User: A tryptophan sits on a strand at the binding site of this cupin from unclassified Chloroflexota, a site that also includes acidic side chains and a histidine-bearing loop. How does the starting nanobody meet that surface?

Target: MSRPELEARLRSEGLDAGAWSNGPGDRYAAHLHGYDKVLVCTAGSIRFGLPEHGGSAVLAVGDRLDLPAGTTHDAVVGPAGVTCLEADLPAGRLAELCRRVAGEW

Starting nanobody: QVQLVESGGGLVQPGGSLRLSCAASGSISNAKEVGWYRQAPGEQRESVASMYKDGYIAYADSVKGRFTISRDNAKNTVALQMNSLKPEDTAVYYCHARFREGRRYINYWGQGTQVTVSS

Here is the predicted structure of the unmutated complex.
Amino acid sequence: MSRPELEARLRSEGLDAGAWSNGPGDRYAAHLHGYDKVLVCTAGSIRFGLPEHGGSAVLAVGDRLDLPAGTTHDAVVGPAGVTCLEADLPAGRLAELCRRVAGEW
Amino acid sequence: QVQLVESGGGLVQPGGSLRLSCAASGSISNAKEVGWYRQAPGEQRESVASMYKDGYIAYADSVKGRFTISRDNAKNTVALQMNSLKPEDTAVYYCHARFREGRRYINYWGQGTQVTVSS
């Protein structure tokens, strides 16, 4: 599934997505936001740590993470780097924290 | 375009303090994130302290309670107060800002400032 197709699918849900990329092995400290986020991996991979939920979510190409406001998360970028689409939403628009596998959403 | 210039690095003994400052050539008031990363030789770059546009402030676990990020909107600067420094804090420290521009998030990085903590 190509990046333009993923962008179009997010747009069809009314999501205003922007793209970002990071290099291999980059790490992000645990944080949270007062808004909802939808993340879609379009290249490489990234692992989001979810310490309050006892696990993590690995996103490969086409995978999606719905990340409600107030969800603590950290991240480690995969060995080939990552490119993601990110759409920010007002809090309360996402029903739950959910990873969605490519092809299932 | 935004240019970021760090200052305030140097050599300090364990337990000492340093204050890093980052001057931006353009406004950082609309940045999605501003903050500090560090990288020691042979290691991956890691986030140290970040301020997000919604007001949340994040710190790496290894620096919580010792480092404080702040920003001065009038001077268009971001600062990192580093207290109780340890040899493990030795690294090049980079100022970072992230913006949303249309369909892209754009990262700007400073050139880095060396912090060395040595007994």

Expert: Every structure and binding outcome here is a computer prediction, with nothing measured. Numbering runs sequentially along each chain, without an antibody scheme.

In the binder's CDR3, R98 and Y105 rest against that tryptophan, target W20, while R103 and Y105 form backbone hydrogen bonds with target A19. Binder K32, R98 and R100 make salt bridges with target D88, E86 and D16, respectively. CDR2 covers the target loop from H31 to G34, and framework R45 and S47 pair with the backbone of target R27. Each round's binder swaps are judged against the reference, the best design so far.

User: What happens with Y52T and D54F?

Expert: They bring a large predicted loss, so the starting design remains the reference. Binder Y52 lies against target H31 and H33, and binder D54 hydrogen-bonds to the backbone of target G34. The variant cannot be placed reliably, perhaps because both holds on the loop change at once.

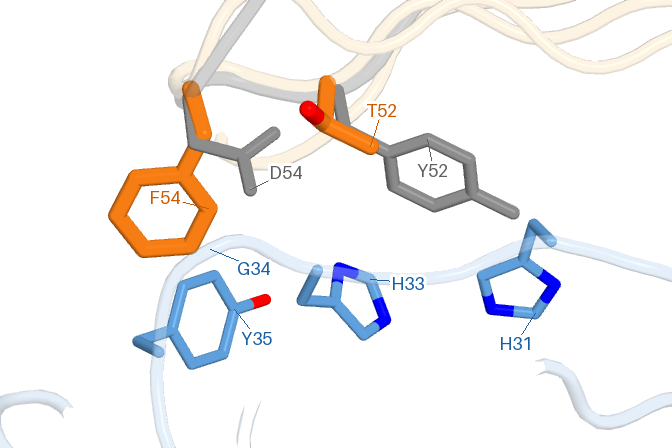
Y52T and D54F overlaid on the earlier pose near target H31, H33 and G34, with old side chains gray, new ones orange and target residues blue. In every panel, a dashed line is a polar contact in that particular model; the description keeps to bonds found in a majority of the models.

User: And V34I with Y56N?

Expert: This pair is far superior by the score and becomes the reference. Binder position 34 has no lasting target contact either way, while N56 keeps the tyrosine's contact with target L32 and releases H31. Target E86 switches its salt bridge from binder R98 to K32, and binder N107 gains a hydrogen bond to target N22. That rearrangement may explain the gain, but neither swap can be credited alone.

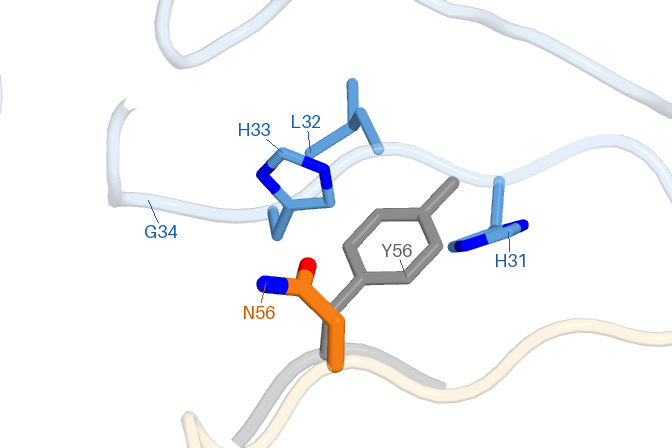
Y56N beside target H31 and L32.

User: How do A58V and Y105F fare?

Expert: The predicted loss is large, and neither is kept. Binder A58 sits against target H31, whereas valine only grazes L32. Binder F105 retains its backbone bond to target A19 but stops packing against that residue. Target E86 also returns from binder K32 to R98, undoing the previous switch.

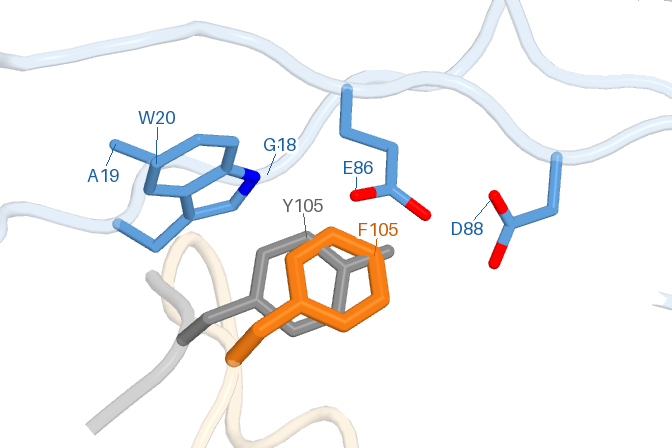
Y105F among target G18, A19, W20 and E86.

User: What about N56L with R98V?

Expert: By the score, it is far inferior. Binder L56 reaches target H33 as well as L32, while V98 gives up the arginine's light touch on target W20 and N22. These small contact changes do not readily explain so large a drop.

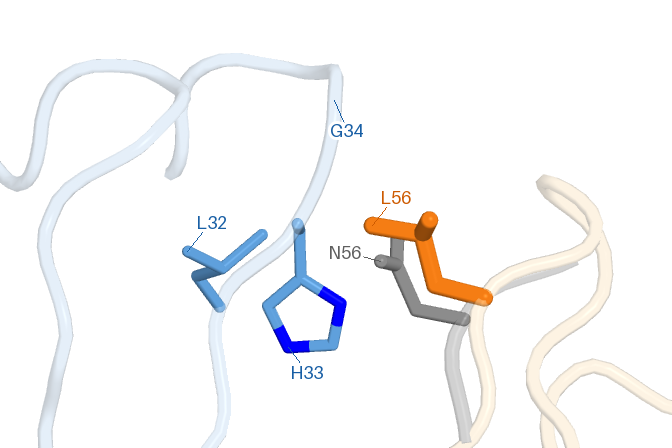
N56L next to target L32 and H33.

User: What do A58Q and Y105Q do?

Expert: They produce a large predicted loss, with no dependable pose. In the reference, binder A58 meets target H31, and binder Y105 spreads over target G18, A19, W20 and E86. A flexible, polar glutamine may replace that broad ring poorly, though its share is unknown.

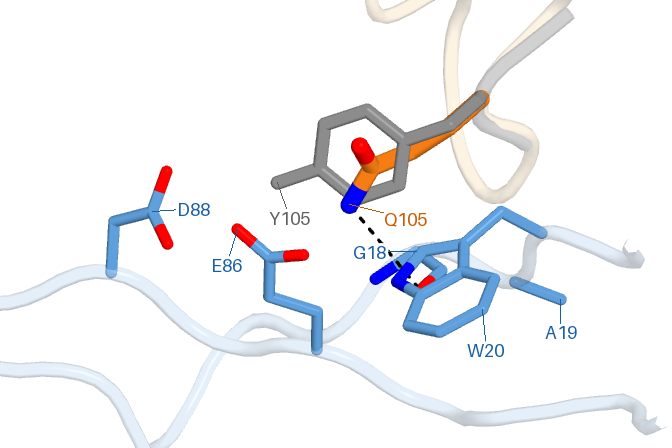
Y105Q with target G18, A19, W20 and E86.

User: Suppose the swaps are R100Y and Y105R.

Expert: That design is far inferior by the score, and its placement is uncertain. Binder R100 normally pairs with target D16, and binder Y105 covers the target strand around W20. Exchanging the residue types preserves net charge, which suggests that the location of charge and ring matters.

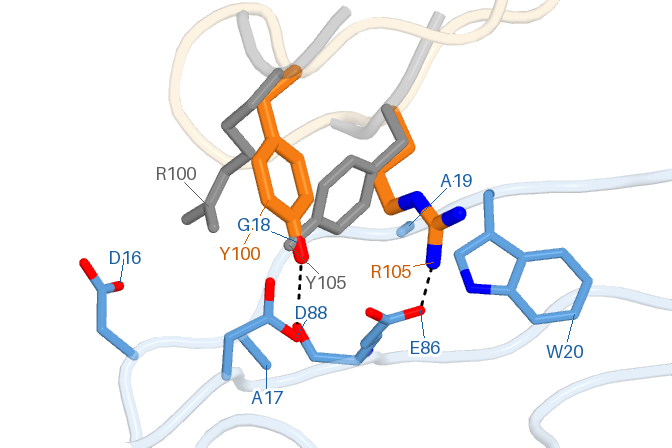
R100Y and Y105R near target D16, A17 and W20.

User: How does K32L with N56G compare?

Expert: A large loss is predicted. Binder K32 bridges to target E86 and D88, but uncharged leucine merely brushes D88, and binder G56 lets go of target L32. The pose shifts, breaking the salt bridge from binder R45 to target D26. Binder R98 regains target E86 but lands near the like charge of target K37.

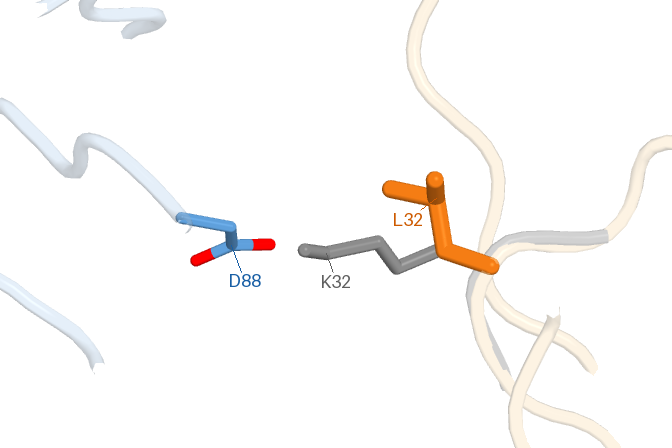
K32L near target D88, with the old binder overlaid on the new pose.

User: What comes of D54Y and R98W?

Expert: The round ends in a large predicted loss. Binder D54 bonds to the backbone of target G34 and leans on Y35, while binder R98 skims target W20 and N22. Bulky rings may fit these places badly, but there is no trustworthy pose to check.

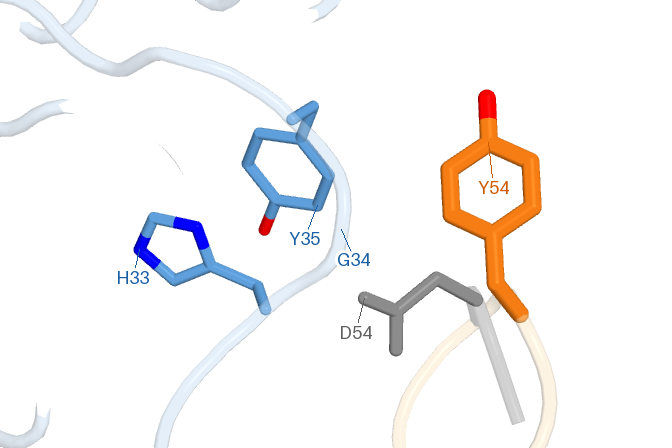
D54Y superimposed on the earlier pose beside target G34 and Y35.

User: And A58W with R100D?

Expert: It is far inferior by the score, again without a settled pose. Aspartate replaces the binder arginine that pairs with target D16, plausibly turning attraction into repulsion. Tryptophan could also crowd target H31, where alanine fits.

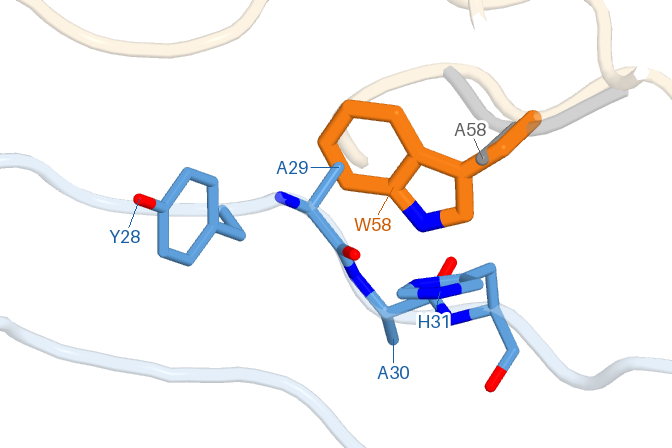
A58W superimposed on the earlier pose near target Y28, A29 and H31.

User: What is the result for N56G and A58S?

Expert: A large predicted loss leaves the V34I and Y56N design as the reference. Binder positions 56 and 58 lose hold of target L32 and H31, respectively. Framework Y37 and R45 also part from target Y28 and D26, so contact at the loop may help seat the framework.

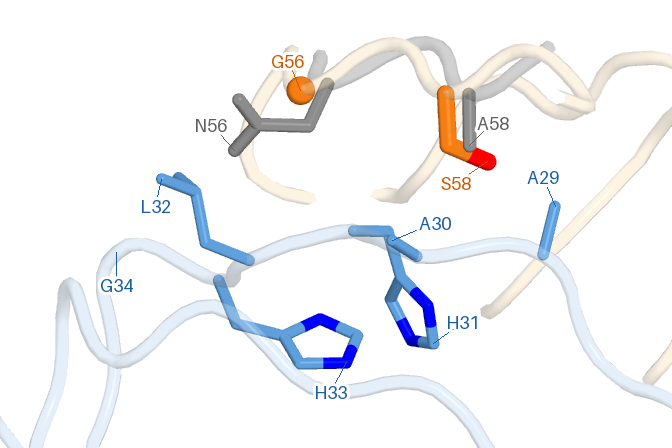
N56G and A58S along target A29 to G34.

User: How about Y52F and Y59I?

Expert: They give a predicted gain, and both enter the reference. Binder Y52 rests only on target H31 in the outgoing reference, whereas F52 meets H31 and H33. Binder position 59 just grazes target A29 before and after. Dropping the hydroxyl may let the ring settle against the histidines, although no variant isolates that swap.

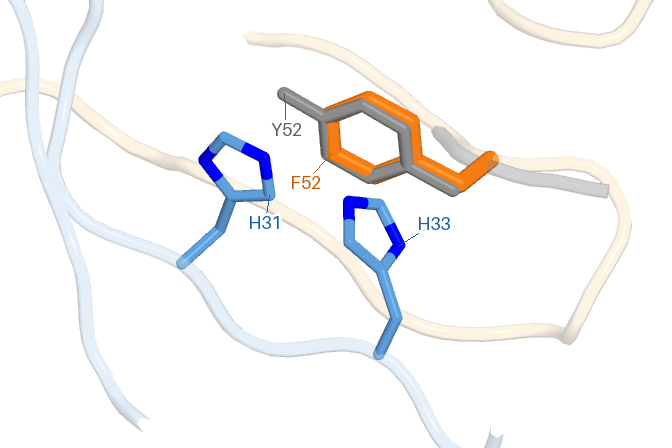
Y52F beside target H31 and H33.

User: Where do N56S and R98F lead?

Expert: To a predicted loss, so neither stays. Binder S56 trades packing against target L32 for a hydrogen bond to its backbone. Binder F98 still lies against target W20 but cannot make the hydrogen bond to target N22 that arginine now has. A new bond from binder Y105 to the backbone of target E86 apparently does not compensate.

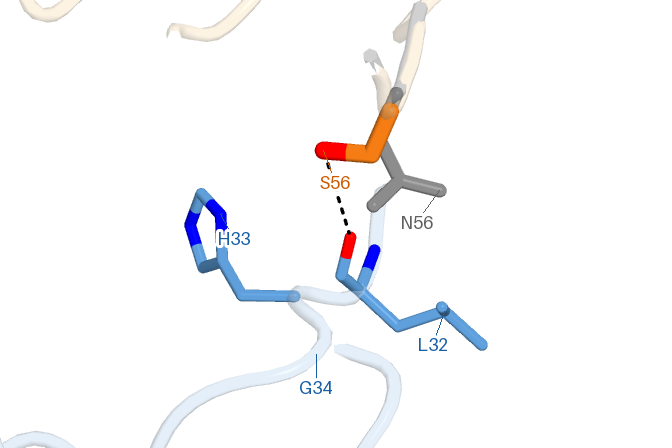
N56S with target L32, H33 and G34.

User: What about D54E and R98K?

Expert: The pair is inferior by the score, despite preserving both charges. The longer binder E54 bonds to target H33 in place of the G34 backbone, and binder K98 loses target N22 and scarcely reaches W20. Binder N56 and N107 lose contacts too. Reach and shape seem to matter beyond charge.

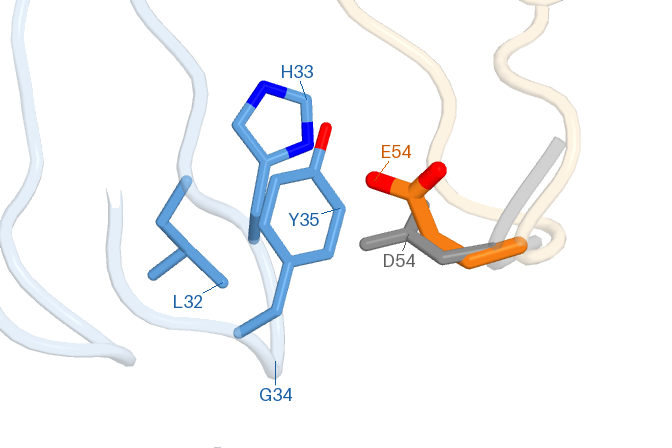
D54E near target H33, G34 and Y35.

User: And I59L with R100N?

Expert: The prediction is a large loss. Binder L59 only brushes target A29 and A30, little different from isoleucine. Neutral N100 forfeits the salt bridge to target D16, which looks the likelier cause, though the bond from binder N107 to target N22 also disappears.

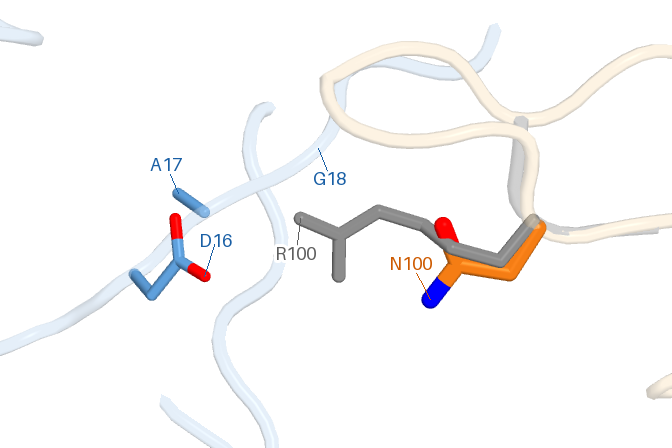
R100N beside target D16, A17 and G18.

User: How do R98T and R100F turn out?

Expert: Far inferior by the score, with no reliable placement. The swaps remove the binder arginines that engage target W20, N22 and D16. Threonine is short and phenylalanine uncharged, so they probably cannot fill those roles.

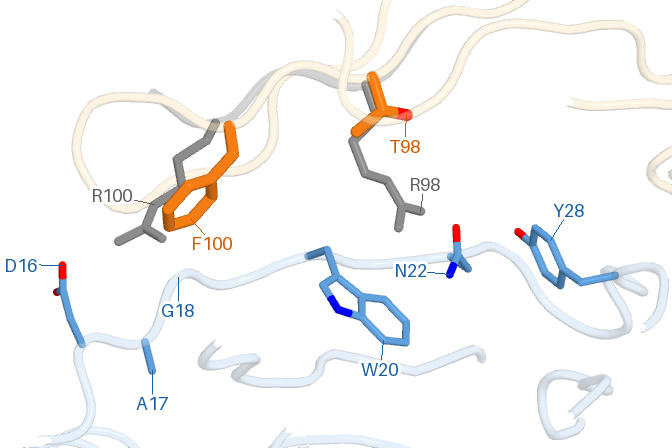
R98T and R100F with target D16, W20 and N22.

User: What follows from F52E and Y105F?

Expert: A large predicted loss follows. Binder E52 hydrogen-bonds to target H33 and Y35 but leaves H31, and packing against target Y28 and L32 is lost elsewhere. Binder F105 keeps the tyrosine's contacts, which points toward position 52. Still, Y105F appears in an earlier losing pair and cannot be cleared.

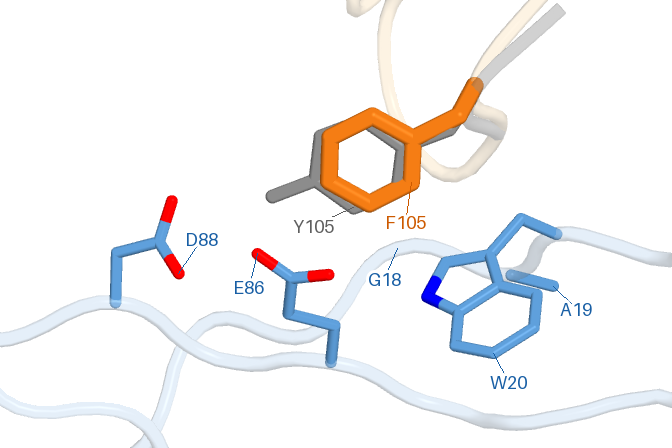
Y105F against target G18, A19, W20 and E86.

User: What happens with A58P and Y105V?

Expert: The variant is far inferior by the score, and its pose is unresolved. Proline may distort the binder strand where A58 meets target H31, and valine probably cannot span target G18 to W20 as the tyrosine does.

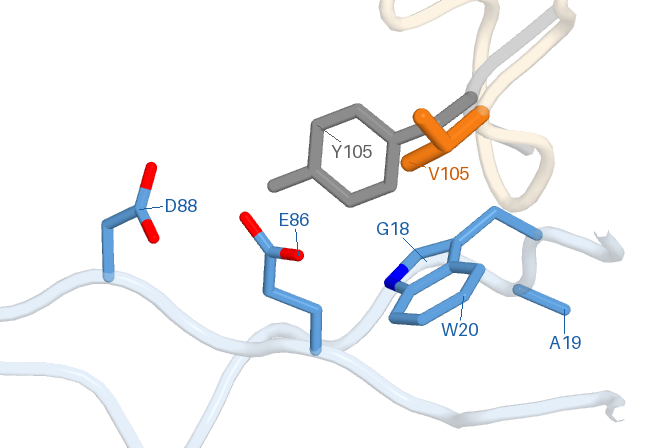
Y105V near target G18, A19 and W20.

User: And R98Y with Y105D?

Expert: This round gives a large predicted loss and no credible pose, leaving the reference unchanged. Both original binder residues lie against target W20. Aspartate removes a ring and would put negative charge near target E86, a plausible penalty that cannot be separated from R98Y.

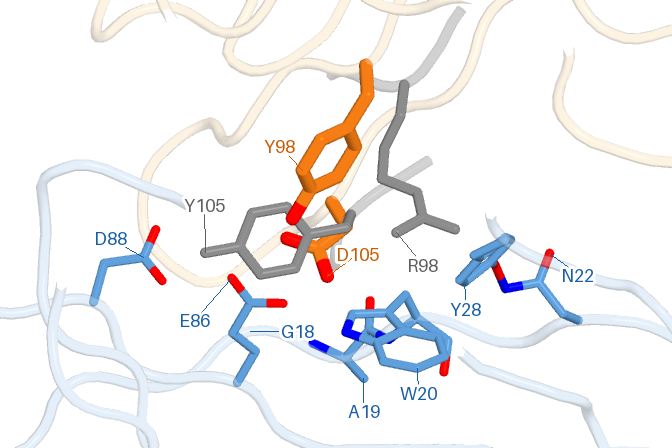
R98Y and Y105D around target W20, N22 and E86.

User: How do A58M and N107D fare?

Expert: They are superior by the score and join the reference. Binder M58 keeps alanine's contact with target H31 and extends to Y28 and A29. Binder D107 loses the asparagine's hydrogen bonds to target S21 and N22, while binder R98 picks up the S21 backbone and binder Y105 leaves target E86. Flexible, nonpolar methionine may suit this surface better than the other replacements tried there, but either swap could carry the gain.

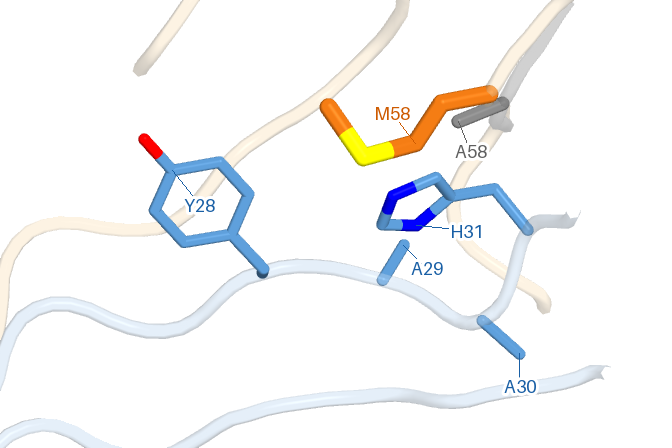
A58M alongside target Y28, A29 and H31.

User: Which design is best overall?

Expert: The one carrying V34I, Y52F, Y56N, A58M, Y59I and N107D. It is far superior to the start by the score, and its interface is predicted with confidence.

Final nanobody: QVQLVESGGGLVQPGGSLRLSCAASGSISNAKEIGWYRQAPGEQRESVASMFKDGNIMIADSVKGRFTISRDNAKNTVALQMNSLKPEDTAVYYCHARFREGRRYIDYWGQGTQVTVSS

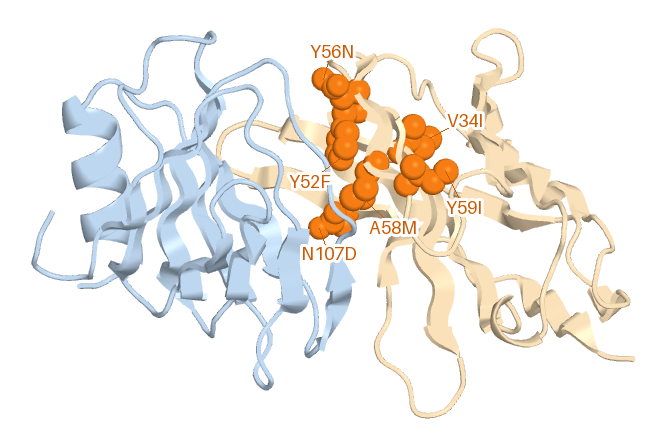
The final complex, with the target pale blue, the binder pale orange and side chains that differ from the start as orange spheres.

User: What does this target want from a binder?

Expert: Since the swaps come in pairs, preferences at single positions are inferences. The predictions favor positive side chains facing the target's acids: binder K32 at target E86 and D88, and binder R100 at target D16. Around target W20, they favor the broad ring of binder Y105 and the long, hydrogen-bonding R98. Backbone bonds from the framework to target R27, and from CDR3 to target A19, are present in both the starting and final models.

At the target's histidine loop, they favor a nonpolar ring at binder 52, a short aspartate at 54, asparagine at 56 and methionine at 58. Binder I34, I59 and D107 accompany predicted gains but make little or no direct contact.

The predictions argue against stripping the positive charges, replacing binder R98 or Y105 even with close relatives, putting rings at 54, or cutting 56 back to glycine. They also disfavor designs that gain hydrogen bonds at the loop while giving up packing against target H31 and L32.